# Mutating a minibinder against an NlpC/P60 domain

The surface covered by the binder was a patch of loops and short helical stretches on an NlpC/P60 domain-containing protein from Actinomycetes. It offered nonpolar isoleucine and proline side chains, accessible backbone groups, a histidine on a strand and several charged residues.

The target sequence, possibly one domain of the full protein: MVHIRGAVVAAVWAAVLAGPGAGPAAAAPLSAPGRGGPRTVLPAVRPLGDRLEPAIRYAMAHLGDPFAIGGAGPRRWDCSGLVQQAYRRAGVRLPRIAADQYRATKRIPRRSLRRGDLVFWSGNGRASGVHHVAVYLGGERYIEAPRPGFKVRVSAFSRYRPNLYGRVG

The starting binder, 84 residues long: MKVKFKGLSMEIKTVEKNGKRYKLRIVRDGDKVIEQEAGKDNISKFIQSVLRAFALMEKKGMSDEELEKIKEEVHEEIKKFLKE

The predicted pose of the binder on its target:
Amino acid sequence: MVHIRGAVVAAVWAAVLAGPGAGPAAAAPLSAPGRGGPRTVLPAVRPLGDRLEPAIRYAMAHLGDPFAIGGAGPRRWDCSGLVQQAYRRAGVRLPRIAADQYRATKRIPRRSLRRGDLVFWSGNGRASGVHHVAVYLGGERYIEAPRPGFKVRVSAFSRYRPNLYGRVG
Amino acid sequence: MKVKFKGLSMEIKTVEKNGKRYKLRIVRDGDKVIEQEAGKDNISKFIQSVLRAFALMEKKGMSDEELEKIKEEVHEEIKKFLKE
């Protein structure tokens, strides 16, 4: 699909707006002078990032859990297993392998990163080279299951900078 | 270590190249051989390739119990390698 990224964003905004609860375009004409009654709500345009807070909460709840190759919970994780299960809590199904997770996202530039986006490390700058993934927290920080001998932790770009960025749509 | 299941095999061993030690993964599906070497600095790529082998074993019907045992064995093998 040529405009998948744009269409996904619009569809997500429409879905957020499909839960009407606010707005000045009243569905009911005012027969009363006051404005303290039930509010007719226009759909508001909402950032997609609110939908990913359950994923961040899940990942953060597992700080200190040990890394294990093949780990996908409940208390042991590899990098892509943590991401997969965290996103499941936000209603998003991701593939098990980090490279496939990258392929399942829309590519974004670094400056577009938002809390909840995925950050990746690739040895060749392409999906085929992806070997690590983490959930972006904002402020050049991410939560990861790093490698054997370590535990789920928050890390900074200054320690190890990702080079690919993806947004689930 | 070496695992065989329904025509798929995976072998993980330590090899030496130019004075440096690497993990080599050899995966066979029938006669096809895929090899990957990873030194300590690139072990994440090696781990991701091992996860693909786990997915193939699961697809061919390996039980959850068998798969978890293999995952633990691979994890310990890699942990030892990283300490060396």

The binder met this surface with two helices. Each design was made from the current lead, initially the starting binder, and compared with it. All structures and binding changes were computed rather than measured, reflecting a model's assessment of each predicted interface. Mutated positions always belong to the binder.

## R to V at position 28

R28 sat on the binder's third strand and had no lasting contact with the target. The valine variant's predicted binding was much weaker than that of the current lead. It could not be placed reliably on the target. Interface contacts did not explain the loss, though arginine may have supported the binder's own fold.

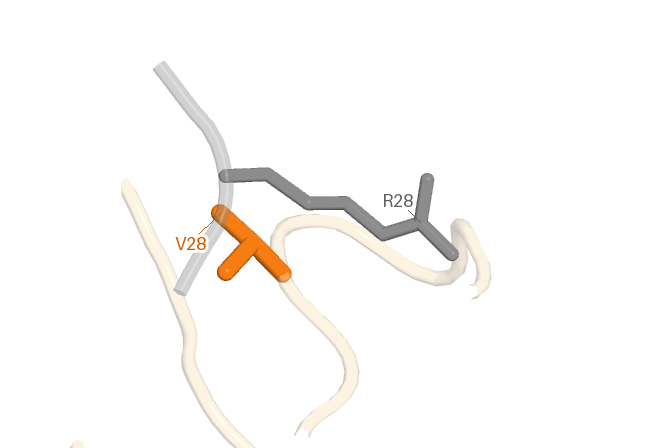
R to V at position 28, overlaid on the earlier pose, with the old side chain gray and the new one orange; target residues, blue in other close-ups, are too distant to appear. Dashes in these pictures mark polar contacts in a single prediction; a bond that most other predictions lack is treated as absent in the text.

## L to P at position 82

L82, near the end of the second helix, rested against target P148. One would expect the proline variant to bind more weakly than the current lead. Its position on the target was uncertain. Proline lacks a backbone amide hydrogen, so it may have frayed the helix end while also removing leucine's nonpolar reach.

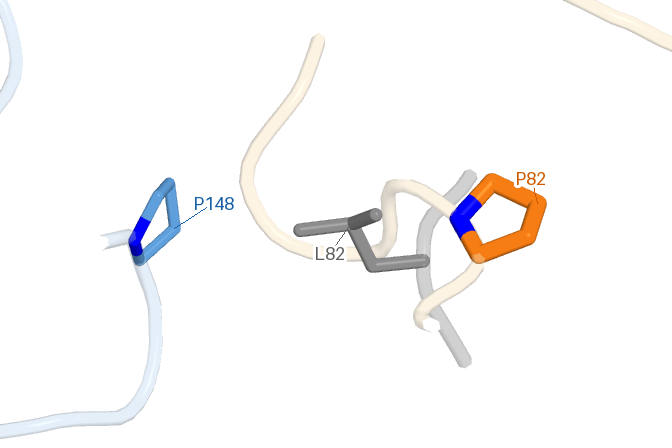
L to P at position 82, beside target P148.

## Q to M at position 48 and R to N at position 52

On the first helix, Q48 touched target H131 and hydrogen-bonded to the backbone of target A98. R52 lay against target I97 and formed a salt bridge with target D100, close to the target's like-charged R103. Together, the mutations were predicted to disfavor binding. No dependable arrangement emerged. Losing polar interactions was a plausible cause, but this design could not separate the two effects.

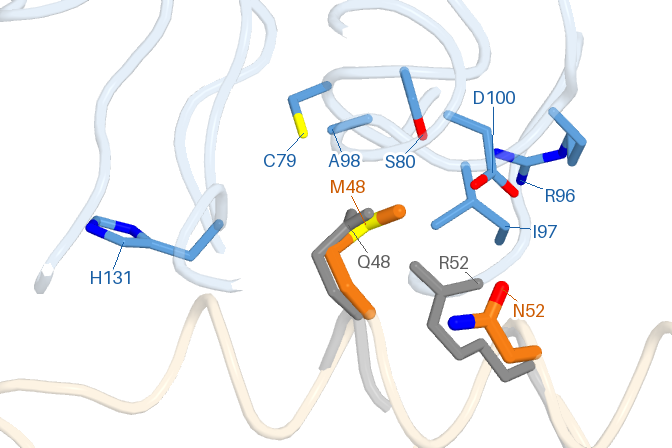
Q to M at position 48 and R to N at position 52, overlaid on the earlier pose near target I97, A98, D100 and H131.

## L to F at position 51

L51, on the first helix, made a nonpolar contact with target I97. For the phenylalanine variant, modelled binding was much lower. The model found no convincing placement. Both side chains are hydrophobic, which suggested that the larger, rigid ring fitted poorly between the target's loops.

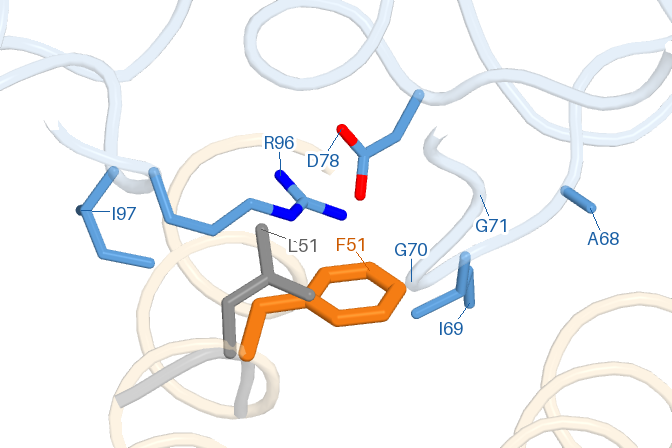
L to F at position 51, overlaid on the earlier pose near target I69, D78, R96 and I97.

## I to Y at position 47

I47, also on the first helix, nestled against target I69 and P148. Relative to the current lead, the tyrosine variant was predicted to bind about the same.

Tyrosine touched target F67, I69 and D78 and hydrogen-bonded to the backbone of target C79, while binder Q48 gained a hydrogen bond to target S80. However, position 47 left target P148, and binder H75 lost its packing against target I69. Gains and losses apparently cancelled, and the mutation was not kept.

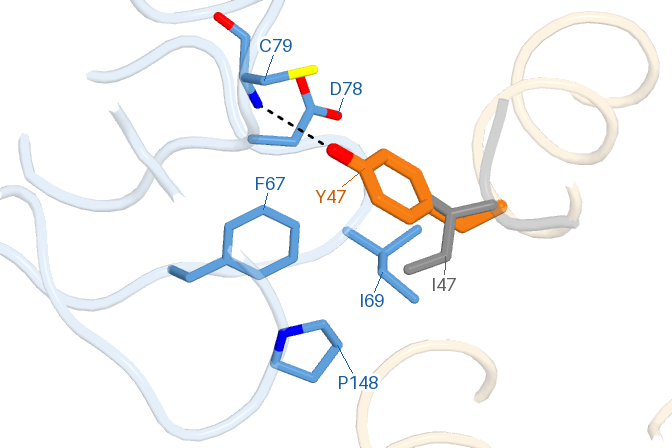
I to Y at position 47, among target F67, I69, D78, C79 and P148.

## H to L at position 75

H75, on the second helix, contacted target F67, A68, I69 and P148 and hydrogen-bonded to the backbone of that same I69. The leucine variant's computed binding was far weaker than the current lead's. The complex was poorly defined. Leucine's side chain cannot form hydrogen bonds, so it probably left the target's loop backbone without a polar partner.

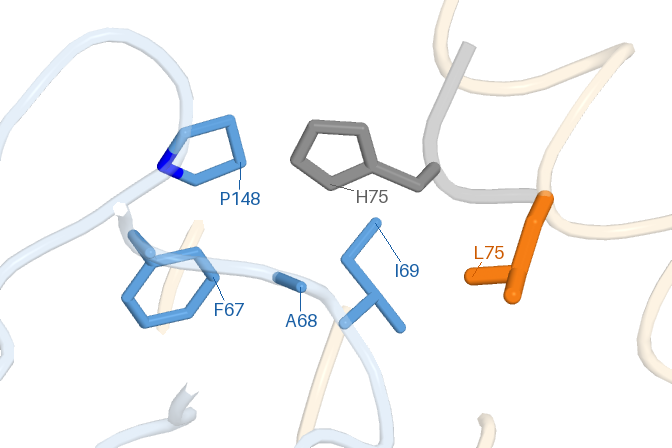
H to L at position 75, with target F67, A68, I69 and P148.

## F to Y at position 54

F54, on the first helix, only grazed target I69 and G70. One would expect the tyrosine variant to hold the target less tightly than the current lead did. Its contacts could not be assigned with confidence. The added hydroxyl may have been costly to bury without a partner.

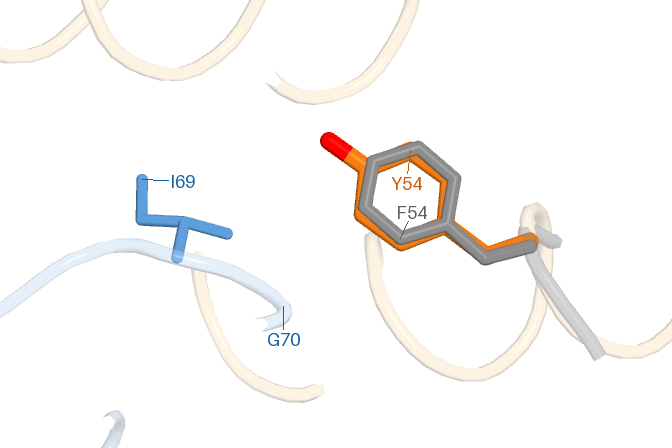
F to Y at position 54, beside target I69 and G70.

## Q to M at position 48

This design changed only Q48, the partner of target A98 and H131. Applied to the current lead, methionine strongly disfavored predicted binding. No trustworthy pose resulted. Methionine is similar in size to glutamine but lacks its amide, suggesting that polarity mattered here. The earlier pairing with N52 had fared less badly, for reasons the contacts did not reveal.

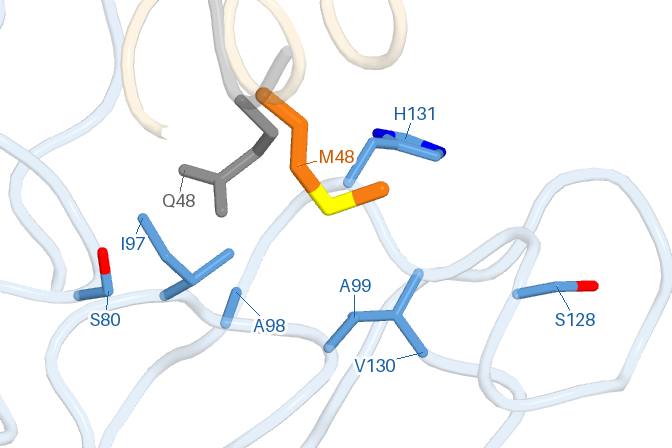
Q to M at position 48, overlaid on the earlier pose near target S80, A98, V130 and H131.

## K to L at position 71

K71, on the second helix, lay against target G70. For the leucine variant, predicted binding was sharply lower. The binder had no well-supported placement. Glycine leaves a loop's backbone accessible, and a long side chain with a polar tip probably suited that surface better than a branched hydrocarbon.

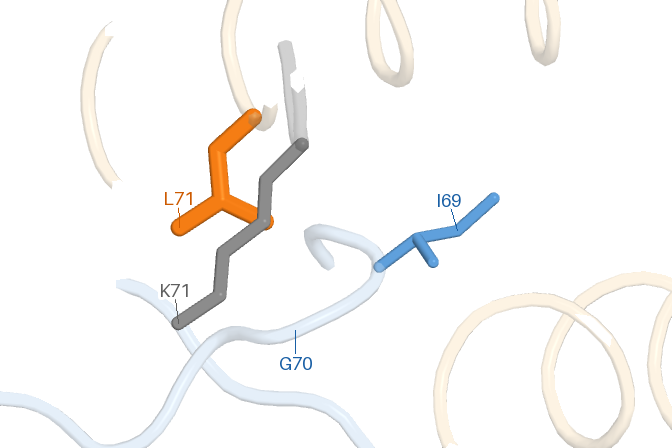
K to L at position 71, overlaid on the earlier pose beside target I69 and G70.

## K to D at position 71

The same lysine, next to target G70, was then replaced with aspartate. Relative to the current lead, this variant was predicted to bind far worse. Its placement was also unreliable. Both replacements shortened the side chain and removed its amine, so reach, positive charge or hydrogen-bond donation could have been the missing feature.

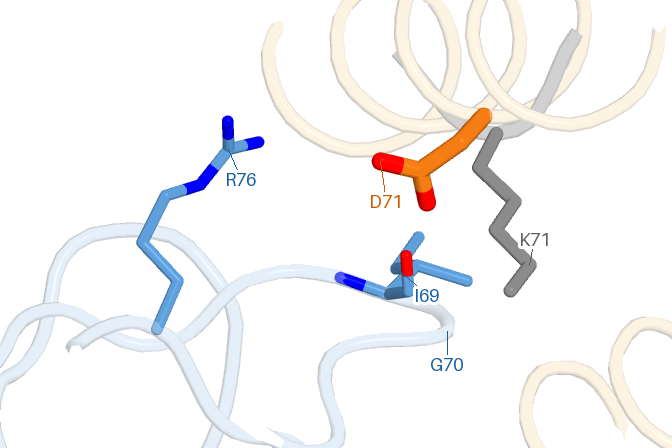
K to D at position 71, overlaid on the earlier pose near target I69, G70 and R76.

## K to E at position 59

K59, on the first helix, made no persistent contact with the target. The glutamate variant's predicted binding was stronger than that of the current lead. E59 also stayed clear of the target, but binder F54 now settled against target G70. The charge reversal may have acted indirectly, by adjusting how the helix sat. This design became the current lead, carrying E59 forward.

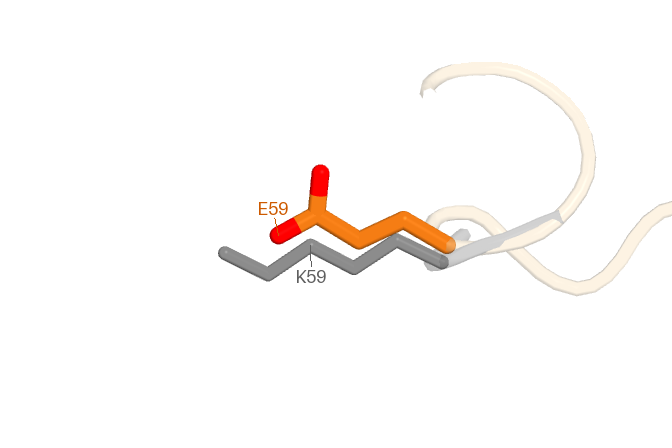
K to E at position 59, with no target residue near enough to be drawn.

## I to L at position 47 and K to F at position 79

I47 contacted target I69 and P148, while K79, on the second helix, merely brushed that proline. One would expect the double variant to bind much more weakly than the current lead. No clear binding geometry emerged. Altered branching at position 47 or the new ring at position 79 could have spoiled the fit, but neither was tested alone.

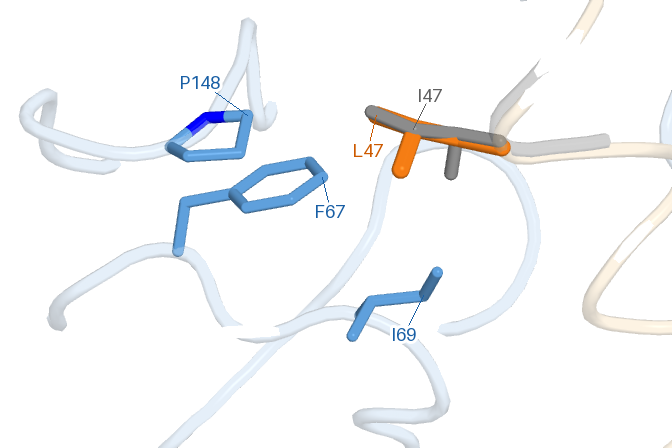
I to L at position 47, with target F67, I69 and P148.

## Q to L at position 48

Q48 still touched target H131 and bonded to the backbone of target A98. Leucine here was predicted to disfavor binding heavily. The model could not settle on a complex. As with methionine, a nonpolar side chain seemed ill suited to a site bordered by backbone groups and histidine.

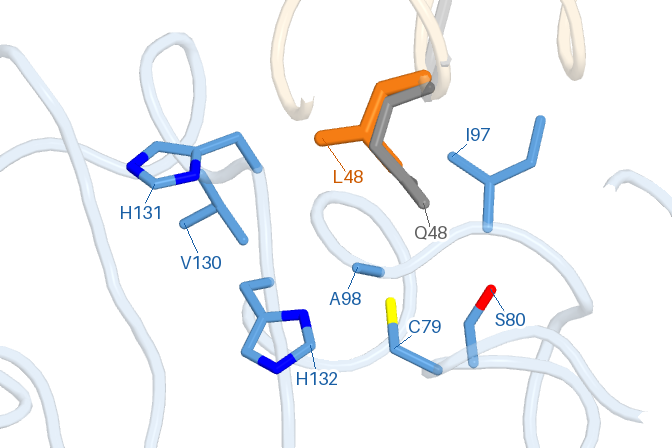
Q to L at position 48, overlaid on the earlier pose near target S80, I97, A98 and H131.

## H to N at position 75

H75 spanned target F67, A68, I69 and P148, with a hydrogen bond to the target backbone at I69. For the asparagine variant, computed binding was higher.

The binder shifted, and N75 kept the hydrogen bond and the contacts with target A68 and I69 while giving up the others. Histidine and asparagine both have hydrogen-bonding side chains, unlike leucine, so polarity appeared more important than broad packing. N75 joined E59 in the current lead.

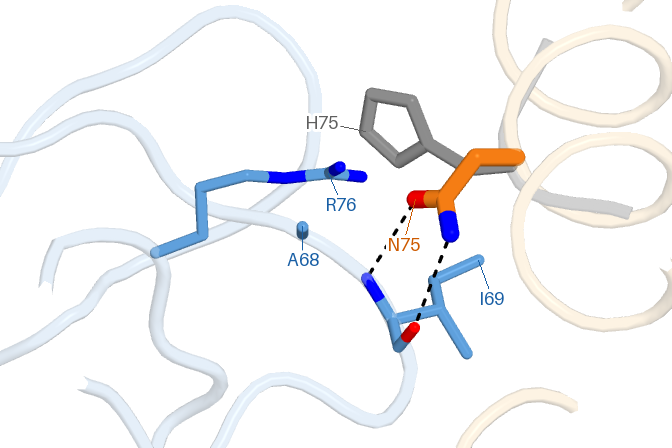
H to N at position 75, with the old binder overlaid on the new pose near target A68, I69 and R76.

## K to E at position 45 and A to V at position 53

On the first helix, K45 leaned on target H131, whereas A53 had no stable target contact. Relative to the current lead, the double variant was predicted to bind better.

E45 still touched target H131, and V53 remained outside the interface. The binder moved, and its Q48 lost the hydrogen bond to target A98, so that particular bond was apparently dispensable. Glutamate may have suited the histidine better, or valine may have improved internal packing, but neither could be credited alone. Both were carried forward.

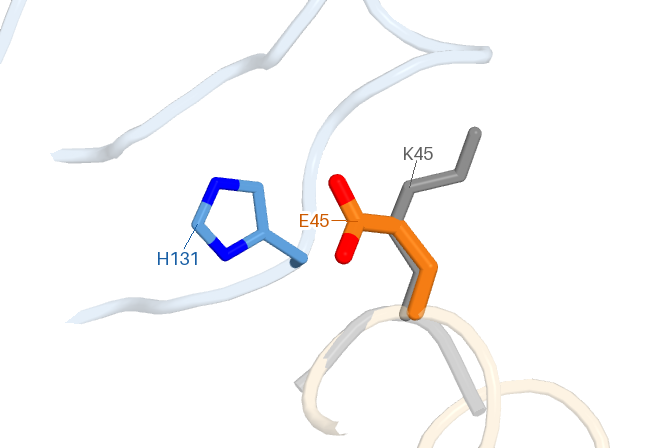
K to E at position 45, beside target H131.

## S to H at position 44 and R to M at position 52

S44, on the first helix, touched target H131, and R52 retained its contact with target I97 and salt bridge to target D100. This variant's modelled binding was far weaker than the current lead's.

In a shifted pose, H44 contacted target H131 and R147, while M52 met target W13 and L17. Binder Q48 gained a hydrogen bond to the backbone of target H131, and binder L51 exchanged target I97 for D78. These new contacts probably could not offset losing the salt bridge and the packing on target I97, although either mutation could have contributed.

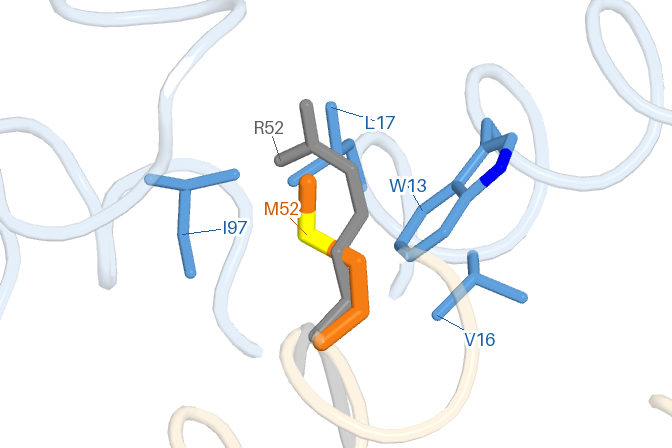
R to M at position 52, with the old binder overlaid on the new pose near target W13, V16, L17 and I97.

## E to D at position 45 and R to Q at position 52

E45 rested on target H131, while R52 engaged target I97 and D100. One would expect this variant to bind more weakly than the current lead.

The binder shifted, with D45 still against target H131 and Q52 touching target V9 and I97. Neutral glutamine could not preserve the salt bridge, a plausible cost, though shortening the side chain at position 45 may also have mattered.

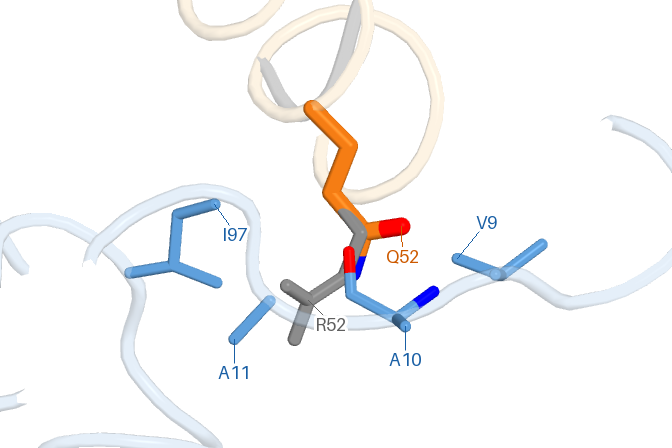
R to Q at position 52, with the old binder overlaid on the new pose near target V9, A10, A11 and I97.

## The final design and the target's preferences

The best design overall carried K to E at positions 45 and 59, A to V at position 53 and H to N at position 75. It was predicted to bind far better than the starting binder, and its interface was modelled with confidence.

Final sequence: MKVKFKGLSMEIKTVEKNGKRYKLRIVRDGDKVIEQEAGKDNISEFIQSVLRVFALMEEKGMSDEELEKIKEEVNEEIKKFLKE

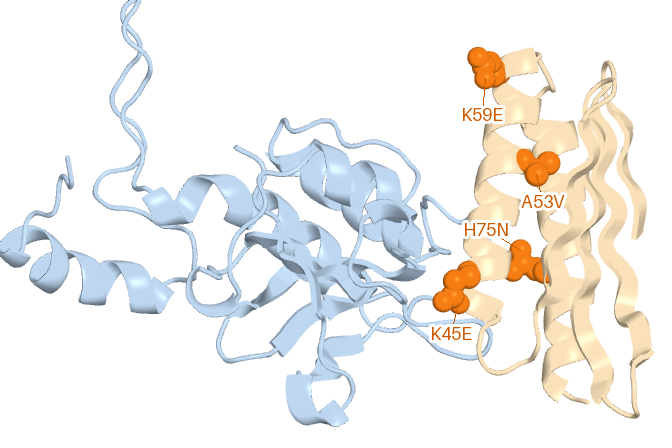
The whole final complex, with the target pale blue, the binder pale orange and side chains that differ from the start as orange spheres.

The predictions favored a nonpolar core around the target's I69, G70, I97 and P148, supplied by binder I47, L51, F54, I78 and L82. Tyrosine was tolerated at position 47, without a gain.

Around that core, they favored polar side chains. Asparagine at position 75 and lysine at position 71 hydrogen-bonded to the target backbone at I69 and G70, respectively. Binder S44, E45 and Q48 gathered around target H131. Binder R52 paired with target D100, and every design replacing it fared worse, though each carried a second mutation. Away from the interface, the favored binder kept R28 and gained E59, along with V53, which was tested only together with E45.

The predictions argued against nonpolar replacements at positions 48, 71 and 75, aspartate at 71, phenylalanine at 51, tyrosine at 54 and proline at 82. Overall, they favored closely fitted hydrophobic side chains, with polar partners for the target's exposed backbone.